The starting design is a 122-residue nanobody that sits against a mostly helical patch of the large ribosomal subunit protein uL29 from Saccharolobus solfataricus, using all three CDRs and part of its framework.

Target sequence: MTVDPEELRKMETGDLLKKLDELKLELIKLRVQSRMGTLKNTASIRNTRKDIARILTVLSEKKKVKREKVENK

Starting nanobody: QVQLQESGGGSVQPGGSLTLSCAASGYTSSIIVMGWFRQAPGKENEGVAAIFTIDDSTTYADSVKGRFTISRDNAKDTVYLRMNSLKPEDTAIYYCASINDDQDPDEDFQYWGQGTQVTVSS

Modelled complex:
Amino acid sequence: MTVDPEELRKMETGDLLKKLDELKLELIKLRVQSRMGTLKNTASIRNTRKDIARILTVLSEKKKVKREKVENK
Amino acid sequence: QVQLQESGGGSVQPGGSLTLSCAASGYTSSIIVMGWFRQAPGKENEGVAAIFTIDDSTTYADSVKGRFTISRDNAKDTVYLRMNSLKPEDTAIYYCASINDDQDPDEDFQYWGQGTQVTVSS
């Protein structure tokens, strides 16, 4: 399940970093489940990677907007 | 550097129980996953159970669910595999292995113990 990007943009940077850490841990767990032969939904690895990528994109967007705001002052 | 040492193997009759232990030493704070694997003669190494050190969550192979339990000592340097209702097909060398925070996340378990023999026969 991929996360709605608009919900991510509403989150503060600190909350996004926390979510990123949680998803990285979830990805490790999914890979171990795959190694053990116990992972039923192999799409979950792909979906978790997509969520991580979306969070990184949103974090980059927030850093770019913050820099532009400072430069305009 | 992490070193893993298994113990607790032996021979039991079908339906019996054994508990394996895995003692970790060295840079044990770097361990993020501890797992048990087994290899029967002439077969591929297969996963049995794993525990994640951050939250103690676990995963089990379907062939052992309900019979085997992985757990950790609160000191967190020892992992156990409690094996109940043992069957002849559980006969194998059992290995403890770890994933550490300094390895490539796409790699297999990096650190392995020497193995301990479990034999289930009448």
């Amino acid at each position: 399940m991929t996360v709605d990007p608009e919900e991510l943009r509403k989150m503060e940077t600190g909350d996004l970093l926390k979510k990123l850490d949680e998803l990285k841990l979830e990805l490790i767990k999914l890979r171990v489940q795959s190694r053990m032969g116990t992972l039923k939904n192999t799409a979950s690895i792909r979906n978790t990677r997509k969520d991580i990528a979306r969070i990184l994109t949103v974090l980059s967007e927030k850093k770019k907007v913050k820099r532009e705001k400072v430069e305009n002052k | 550097q992490v070193q893993l040492q298994e113990s607790g193997g032996g021979s039991v009759q079908p339906g019996g129980s054994l508990t394996l232990s895995c003692a970790a030493s060295g840079y044990t704070s770097s361990i993020i996953v501890m797992g048990w694997f087994r290899q029967a003669p002439g077969k591929e190494n297969e996963g049995v159970a794993a525990i994640f050190t951050i939250d103690d969550s676990t995963t089990y192979a379907d062939s052992v669910k309900g019979r085997f339990t992985i757990s950790r000592d609160n000191a967190k340097d020892t992992v156990y595999l409690r094996m109940n209702s043992l069957k002849p097909e559980d006969t194998a060398i059992y290995y403890c292995a770890s994933i550490n925070d300094d390895q490539d996340p796409d790699e297999d378990f990096q650190y392995w113990g020497q193995g301990t023999q479990v034999t289930v026969s009448s």

All structures and binding effects here are computed, not measured. Numbering runs sequentially along each chain rather than by an antibody scheme.

CDR1 and CDR2 cover the target's Leu25, Ile28, Lys29 and Val32, while framework Phe37 rests on its Arg35 and Met36. The acidic CDR3 pairs Asp106 with target Arg31 and Arg49, and Asp108 with target Arg35. Each variant is made from, and compared with, the best design so far, which I call the template.

## Ala50Phe/Asp108Gly

Ala50 in CDR2 only grazes target Val32 and Met36, while Asp108 lies along Arg35 in a salt bridge. After both changes, the binder is predicted to hold the target more loosely than the template does. No reliable pose emerges, so crowding by the ring and a floppier, less acidic CDR3 are only guesses at the cause.

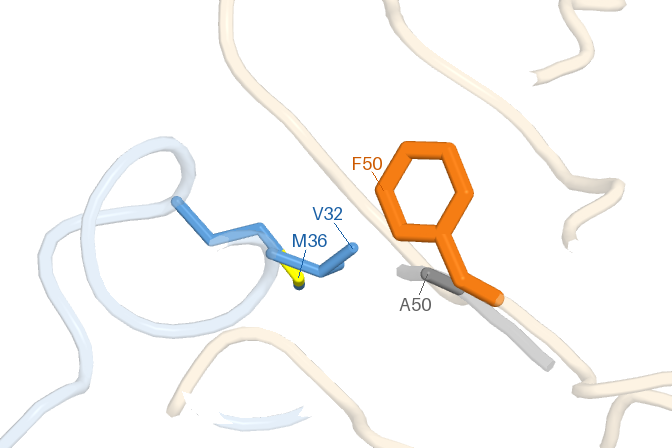
Ala50Phe near target Val32 and Met36, with the old side chain gray, the new one orange and target residues blue. Only one of the repeated predictions is pictured each time, with dashes for its possible hydrogen bonds; the text counts only contacts that most of the models share.

## Ser57Val/Phe109Tyr

Ser57 in CDR2 hydrogen-bonds to target Lys29, and Phe109 in CDR3 leans on Arg35. In predicted binding, these changes leave the binder on par with the template. Val57 loses contact and Tyr109 just brushes target Val32, but the binder's Pro105 gains packing against Lys24 and Leu27. Gains and losses across the interface may cancel.

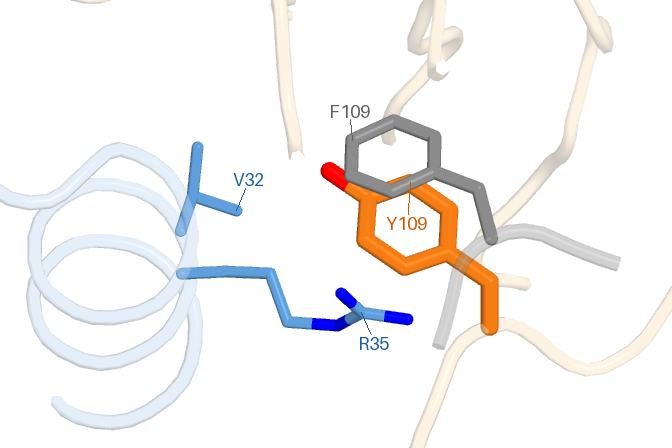
Phe109Tyr with target Val32 and Arg35.

## Ala50Met/Asp108Glu

Here two side chains grow: Ala50, just within reach of target Val32 and Met36, and Asp108, the partner of Arg35. As modeled, this appears to leave binding unaffected. Met50 settles against both hydrophobic residues, but Glu108 makes no lasting contact and the binder's Phe37 loses Met36, which probably offsets the new packing.

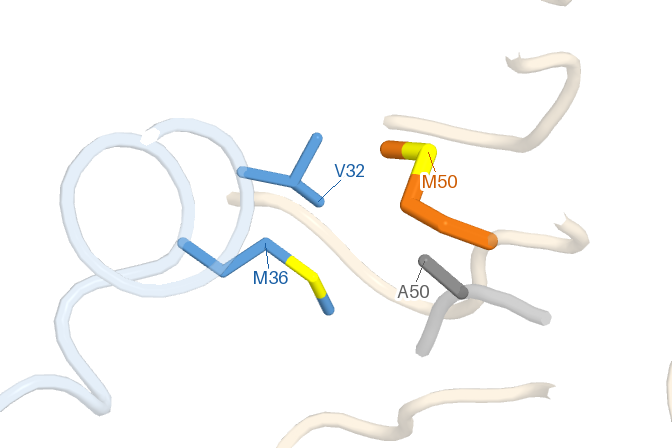
Ala50Met with target Val32 and Met36.

## Phe52Tyr/Asp55Asn

In CDR2, Phe52 covers target Ile28, Lys29 and Val32, and Asp55 forms a salt bridge with Lys29. With both changed, the binder is expected to hold on about as tightly as the template. Tyr52 keeps Lys29 and Val32, and the binder's Ile99 and Pro105 take over Ile28. The salt bridge and Ser57's hydrogen bond both go, suggesting that these polar links to Lys29 are replaceable.

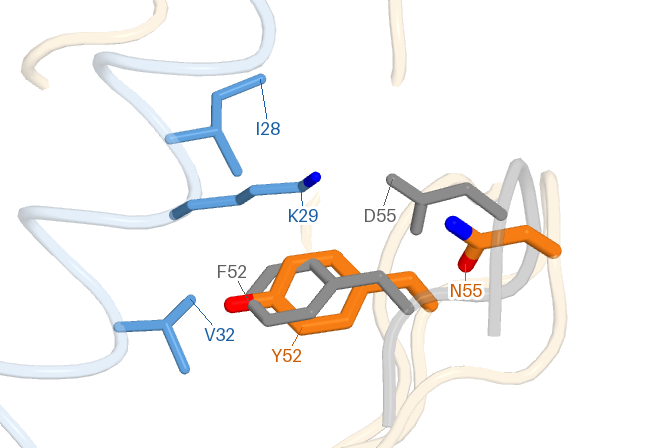
Phe52Tyr/Asp55Asn with target Ile28, Lys29 and Val32.

## Asp108Glu

Asp108, paired with target Arg35, now gains a methylene on its own. Computed binding is level with the template's. This time Glu108 keeps both the packing and the salt bridge while surrounding contacts reshuffle, so the site seems to accept either length of acid.

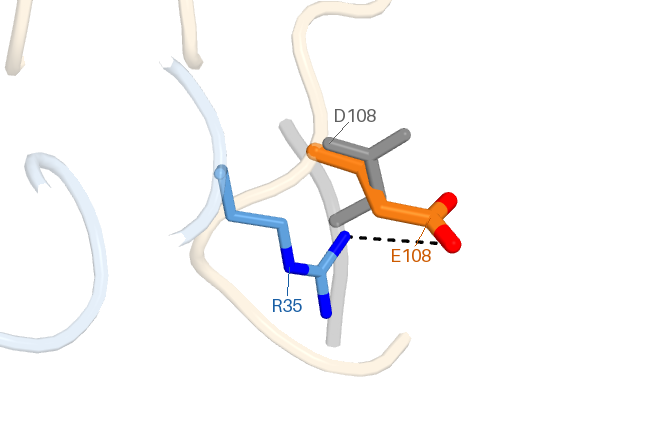
Asp108Glu with target Arg35.

## Asp106Gly

Asp106 bridges target Arg31 and Arg49, and glycine removes its side chain. The modeled change appears to make no real difference to binding. Both salt bridges vanish, but Gly106 hydrogen-bonds to Arg31 through its backbone. That may compensate, and exposed salt bridges are often worth little once the cost of shedding water is paid.

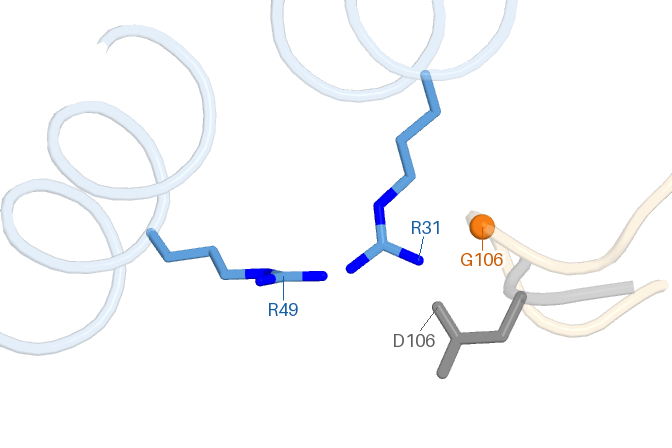
Asp106Gly with target Arg31 and Arg49.

## Ser57Tyr/Asp106Trp

Aromatics replace Ser57, bonded to target Lys29, and Asp106, paired with Arg31 and Arg49. Afterward, the predicted grip is about as tight as the template's. Tyr57 lies against Lys29 and hydrogen-bonds to target Gln33, while Trp106 covers Leu27 and Arg49 and makes a backbone bond to Arg31. Packing seems to substitute for charge pairing without improving on it.

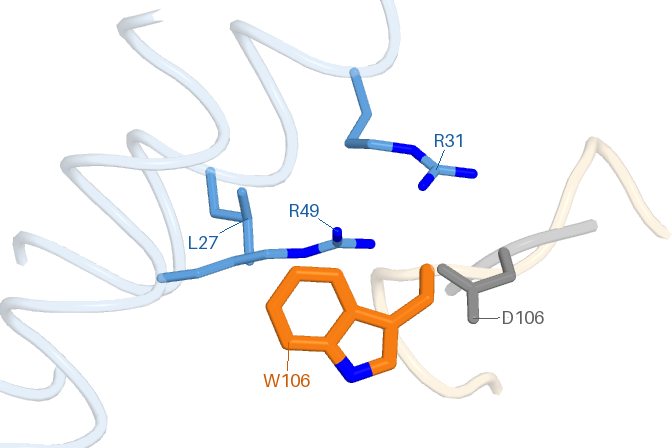
Asp106Trp with target Leu27, Arg31 and Arg49.

## Ala50Asp/Ile54Thr

Ala50 skims target Val32 and Met36, and Ile54 in CDR2 rests on Leu25. The two changes are predicted to put the binder on equal terms with the template. Asp50 fits against Val32 and Met36 despite its charge. Thr54 nearly lets go of Leu25, but the binder's Phe52 picks it up, which may cover the loss.

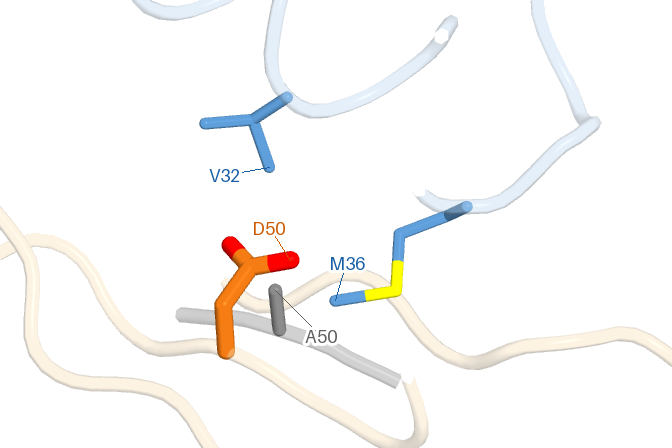
Ala50Asp with target Val32 and Met36.

## Phe109Thr

Phe109, whose ring lies against target Arg35, becomes small and polar. In the model, this appears to impair binding. There is no trustworthy pose to read contacts from, but since tyrosine is tolerated here, I suspect an aromatic ring is needed to pack the interface or brace CDR3.

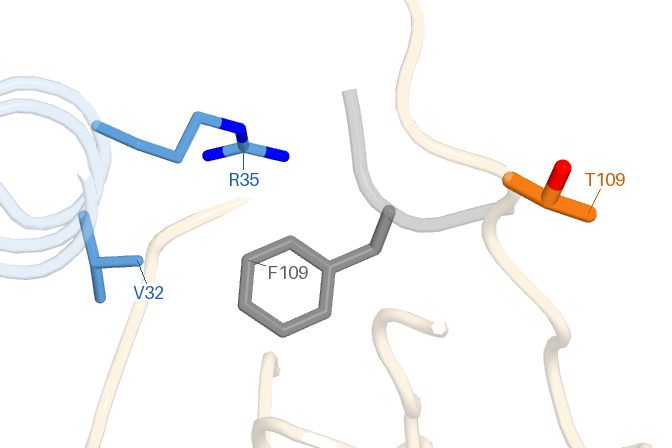
Phe109Thr, with the variant laid onto the template's pose, near target Val32 and Arg35.

## Val33Tyr

The binder's Val33, in CDR1, touches only target Val32. After the change to tyrosine, the binder is predicted to hold the target more tightly than the template does. Tyr33 spans Ile28, Lys29 and Val32 on the target helix, taking over much of Phe52's footprint, and the binder's Thr59, Ile99 and Pro105 gain packing on Met36, Ile28 and Leu27, respectively. Broader coverage of this largely hydrophobic face is the likely benefit. This variant becomes the template.

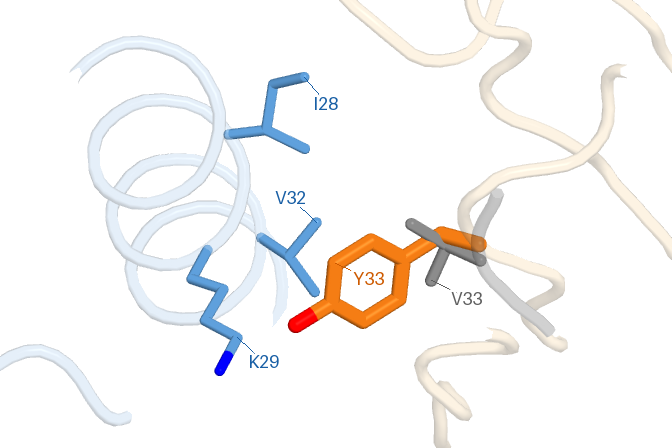
Val33Tyr with target Ile28, Lys29 and Val32.

## Ile99Phe/Pro105Gln

In the new template's CDR3, Ile99 meets target Ile28, and Pro105 meets Leu27 and Ile28. For computed binding, changing both yields a binder comparable to the template. Phe99 shifts to target Val32 and Gln105 disengages. The binder's Ser57 and Thr59 recover hydrogen bonds to Lys29 and Thr38, perhaps evening things out.

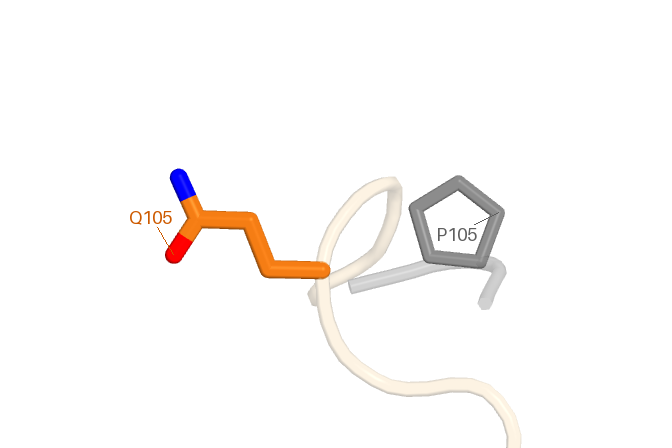
Pro105Gln, with the old binder laid onto the new pose and no target residue close enough to draw.

## Phe52Tyr/Phe109Trp

Phe52 now touches only target Lys29, and Phe109 sits on Val32. Modeling both as larger aromatics appears to enhance binding. Tyr52 reaches target Leu25 as well as Lys29, and Trp109 stays on Val32. Target Arg31 trades its salt bridge with Asp106 for a bond to the backbone of Pro105. The larger side chains may fill the interface better, though neither can be credited alone. Both are carried forward.

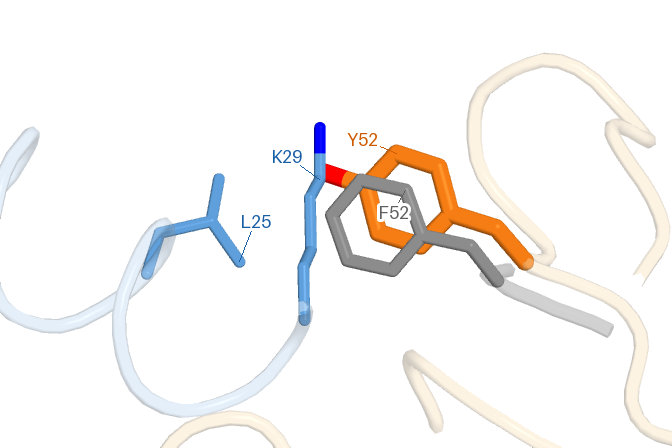
Phe52Tyr with target Leu25 and Lys29.

## Tyr33Phe

Tyr33, lying across target Ile28, Lys29 and Val32, loses its hydroxyl. The binder is then predicted to hold on far more loosely than the template. Phe33 touches the same residues, so the contacts do not explain the drop. The hydroxyl seems to matter, although it shows no steady hydrogen bond to the target.

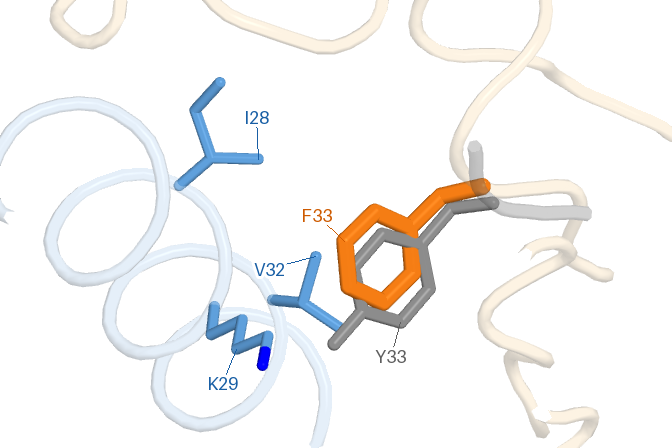
Tyr33Phe with target Ile28, Lys29 and Val32.

## Tyr52Ser/Asp106Phe

Tyr52 covers target Leu25 and Lys29, while Asp106 has a salt bridge to Arg49 and a backbone bond to Arg31. These changes are expected to make the binder inferior to the template. Phe106 finds target Leu27 and Arg49, but Ser52 has no stable contact and Tyr33 slips off Lys29. Since position 106 accepts tryptophan in an earlier variant, the missing ring at 52 is the likelier cause.

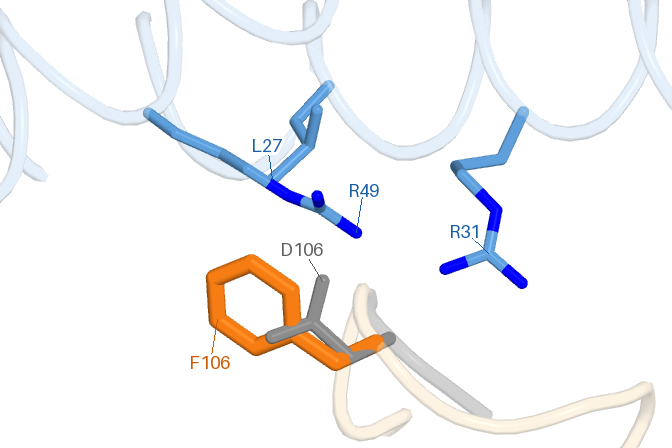
Asp106Phe with target Leu27, Arg31 and Arg49.

## Glu107Arg/Asp108Ser

In CDR3, Glu107 grazes target Arg31 and Asp108 pairs with Arg35. Modeled together, the changes appear to impair binding severely. Neither new residue engages the target, although Asp106 regains its salt bridge to Arg31. The Arg35 pairing is lost in Ala50Met/Asp108Glu without a net penalty, so I suspect broader electrostatics: two acids go and a positive charge arrives beside an arginine-rich surface.

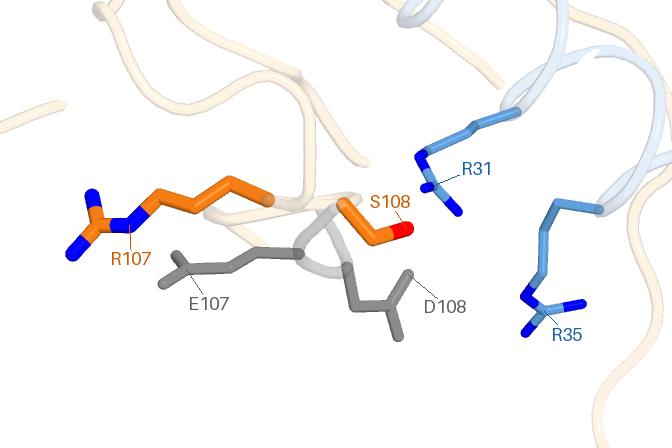
Glu107Arg/Asp108Ser with target Arg31 and Arg35.

## Tyr33Ile/Asp106Phe

Tyr33 spans target Ile28, Lys29 and Val32, and Asp106 holds Arg31 and Arg49. After these changes, the computed grip is much looser than the template's. Phe106 packs against the target's Leu27, Arg49 and Ile52, but Ile33 scarcely reaches Ile28 and Val32, and the binder's Ile32 also loses Ile28. Given the Tyr33Phe result, losing the tyrosine probably does most of the damage.

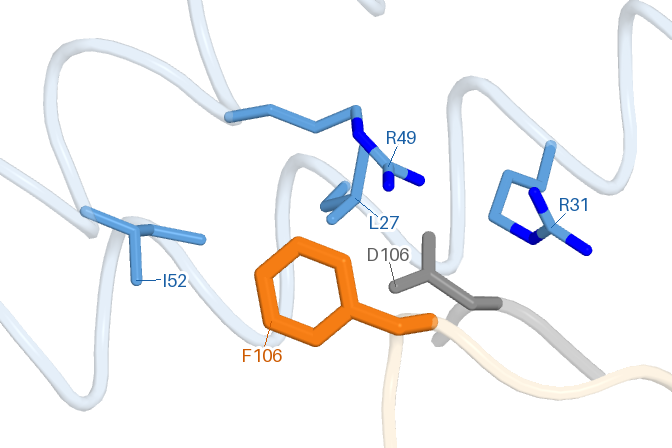
Asp106Phe with target Leu27, Arg31, Arg49 and Ile52.

## Asp106Glu/Gln110Arg

Asp106 pairs with target Arg49 and has a backbone bond to Arg31, whereas Gln110 in CDR3 has no regular partner on the target. In predicted binding, the changes make the binder superior to the template. Glu106 keeps the backbone bond, bridges both arginines and packs against Leu27 and Arg49, although Asp108 loses its salt bridge to Arg35. Glutamate's extra reach plausibly combines packing with charge pairing. Arg110 stays off the target, but could contribute indirectly. Both changes enter the template.

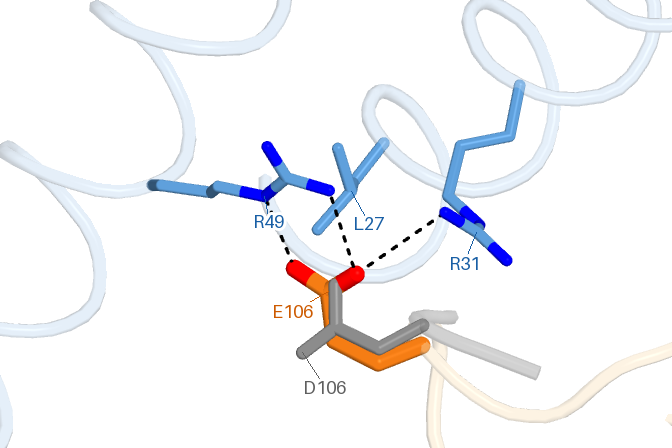
Asp106Glu with target Leu27, Arg31 and Arg49.

## Tyr52Thr/Thr59Ala

Two CDR2 side chains shrink: Tyr52, on target Leu25 and Lys29, and Thr59, on Met36 and Thr38. The modeled pair appears to weaken binding. Thr52 loses contact and Ala59 only brushes Met36, though the binder's Ile54 picks up Leu25. Lost packing is the likely cause, and the result echoes the earlier variant with serine at 52.

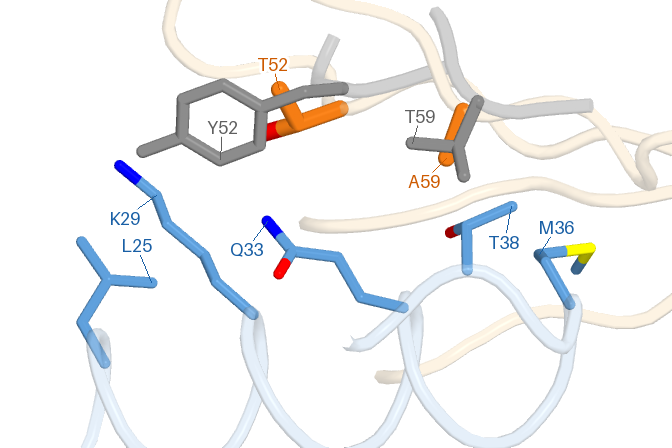
Tyr52Thr/Thr59Ala with target Leu25, Lys29, Gln33, Met36 and Thr38.

## The final design and what the target favors

The best design carries Val33Tyr/Phe52Tyr/Asp106Glu/Phe109Trp/Gln110Arg. It is predicted to bind far better than the start, with moderate confidence in the modeled interface.

Final sequence: QVQLQESGGGSVQPGGSLTLSCAASGYTSSIIYMGWFRQAPGKENEGVAAIYTIDDSTTYADSVKGRFTISRDNAKDTVYLRMNSLKPEDTAIYYCASINDDQDPEEDWRYWGQGTQVTVSS

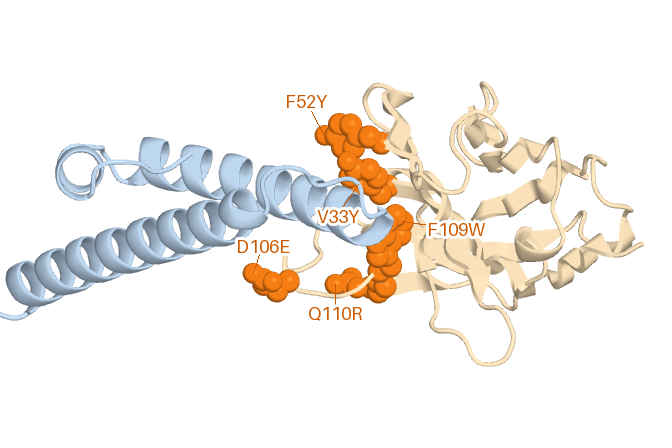
The final complex, with the target pale blue, the binder pale orange and the side chains that differ from the start as orange spheres.

The predictions favor aromatic cover over the target's Leu25, Ile28, Lys29 and Val32. Tyrosine at binder position 33 is the clearest preference, and even phenylalanine is a poor substitute. Positions 52 and 109 also favor rings, with tyrosine and tryptophan the best pair tried. Around them, the binder's Ile32, Ile99 and Pro105 surround target Ile28, while Phe37, Asn45 and Thr59 hold the target's stretch from Arg35 to Thr38.

Facing the target's arginines, the predictions favor an acidic CDR3. Position 106 is tolerant, but glutamate, tested only alongside Arg110, reaches both Arg31 and Arg49 and also packs on Leu27. Individual salt bridges often seem expendable, and no variant that alters binder position 50, 54, 55 or 57 brings a predicted gain. The changes to avoid, on these predictions, are replacing Tyr33, putting small polar residues at 52 or 109, and exchanging the acidic pair at 107 and 108 for a net positive charge.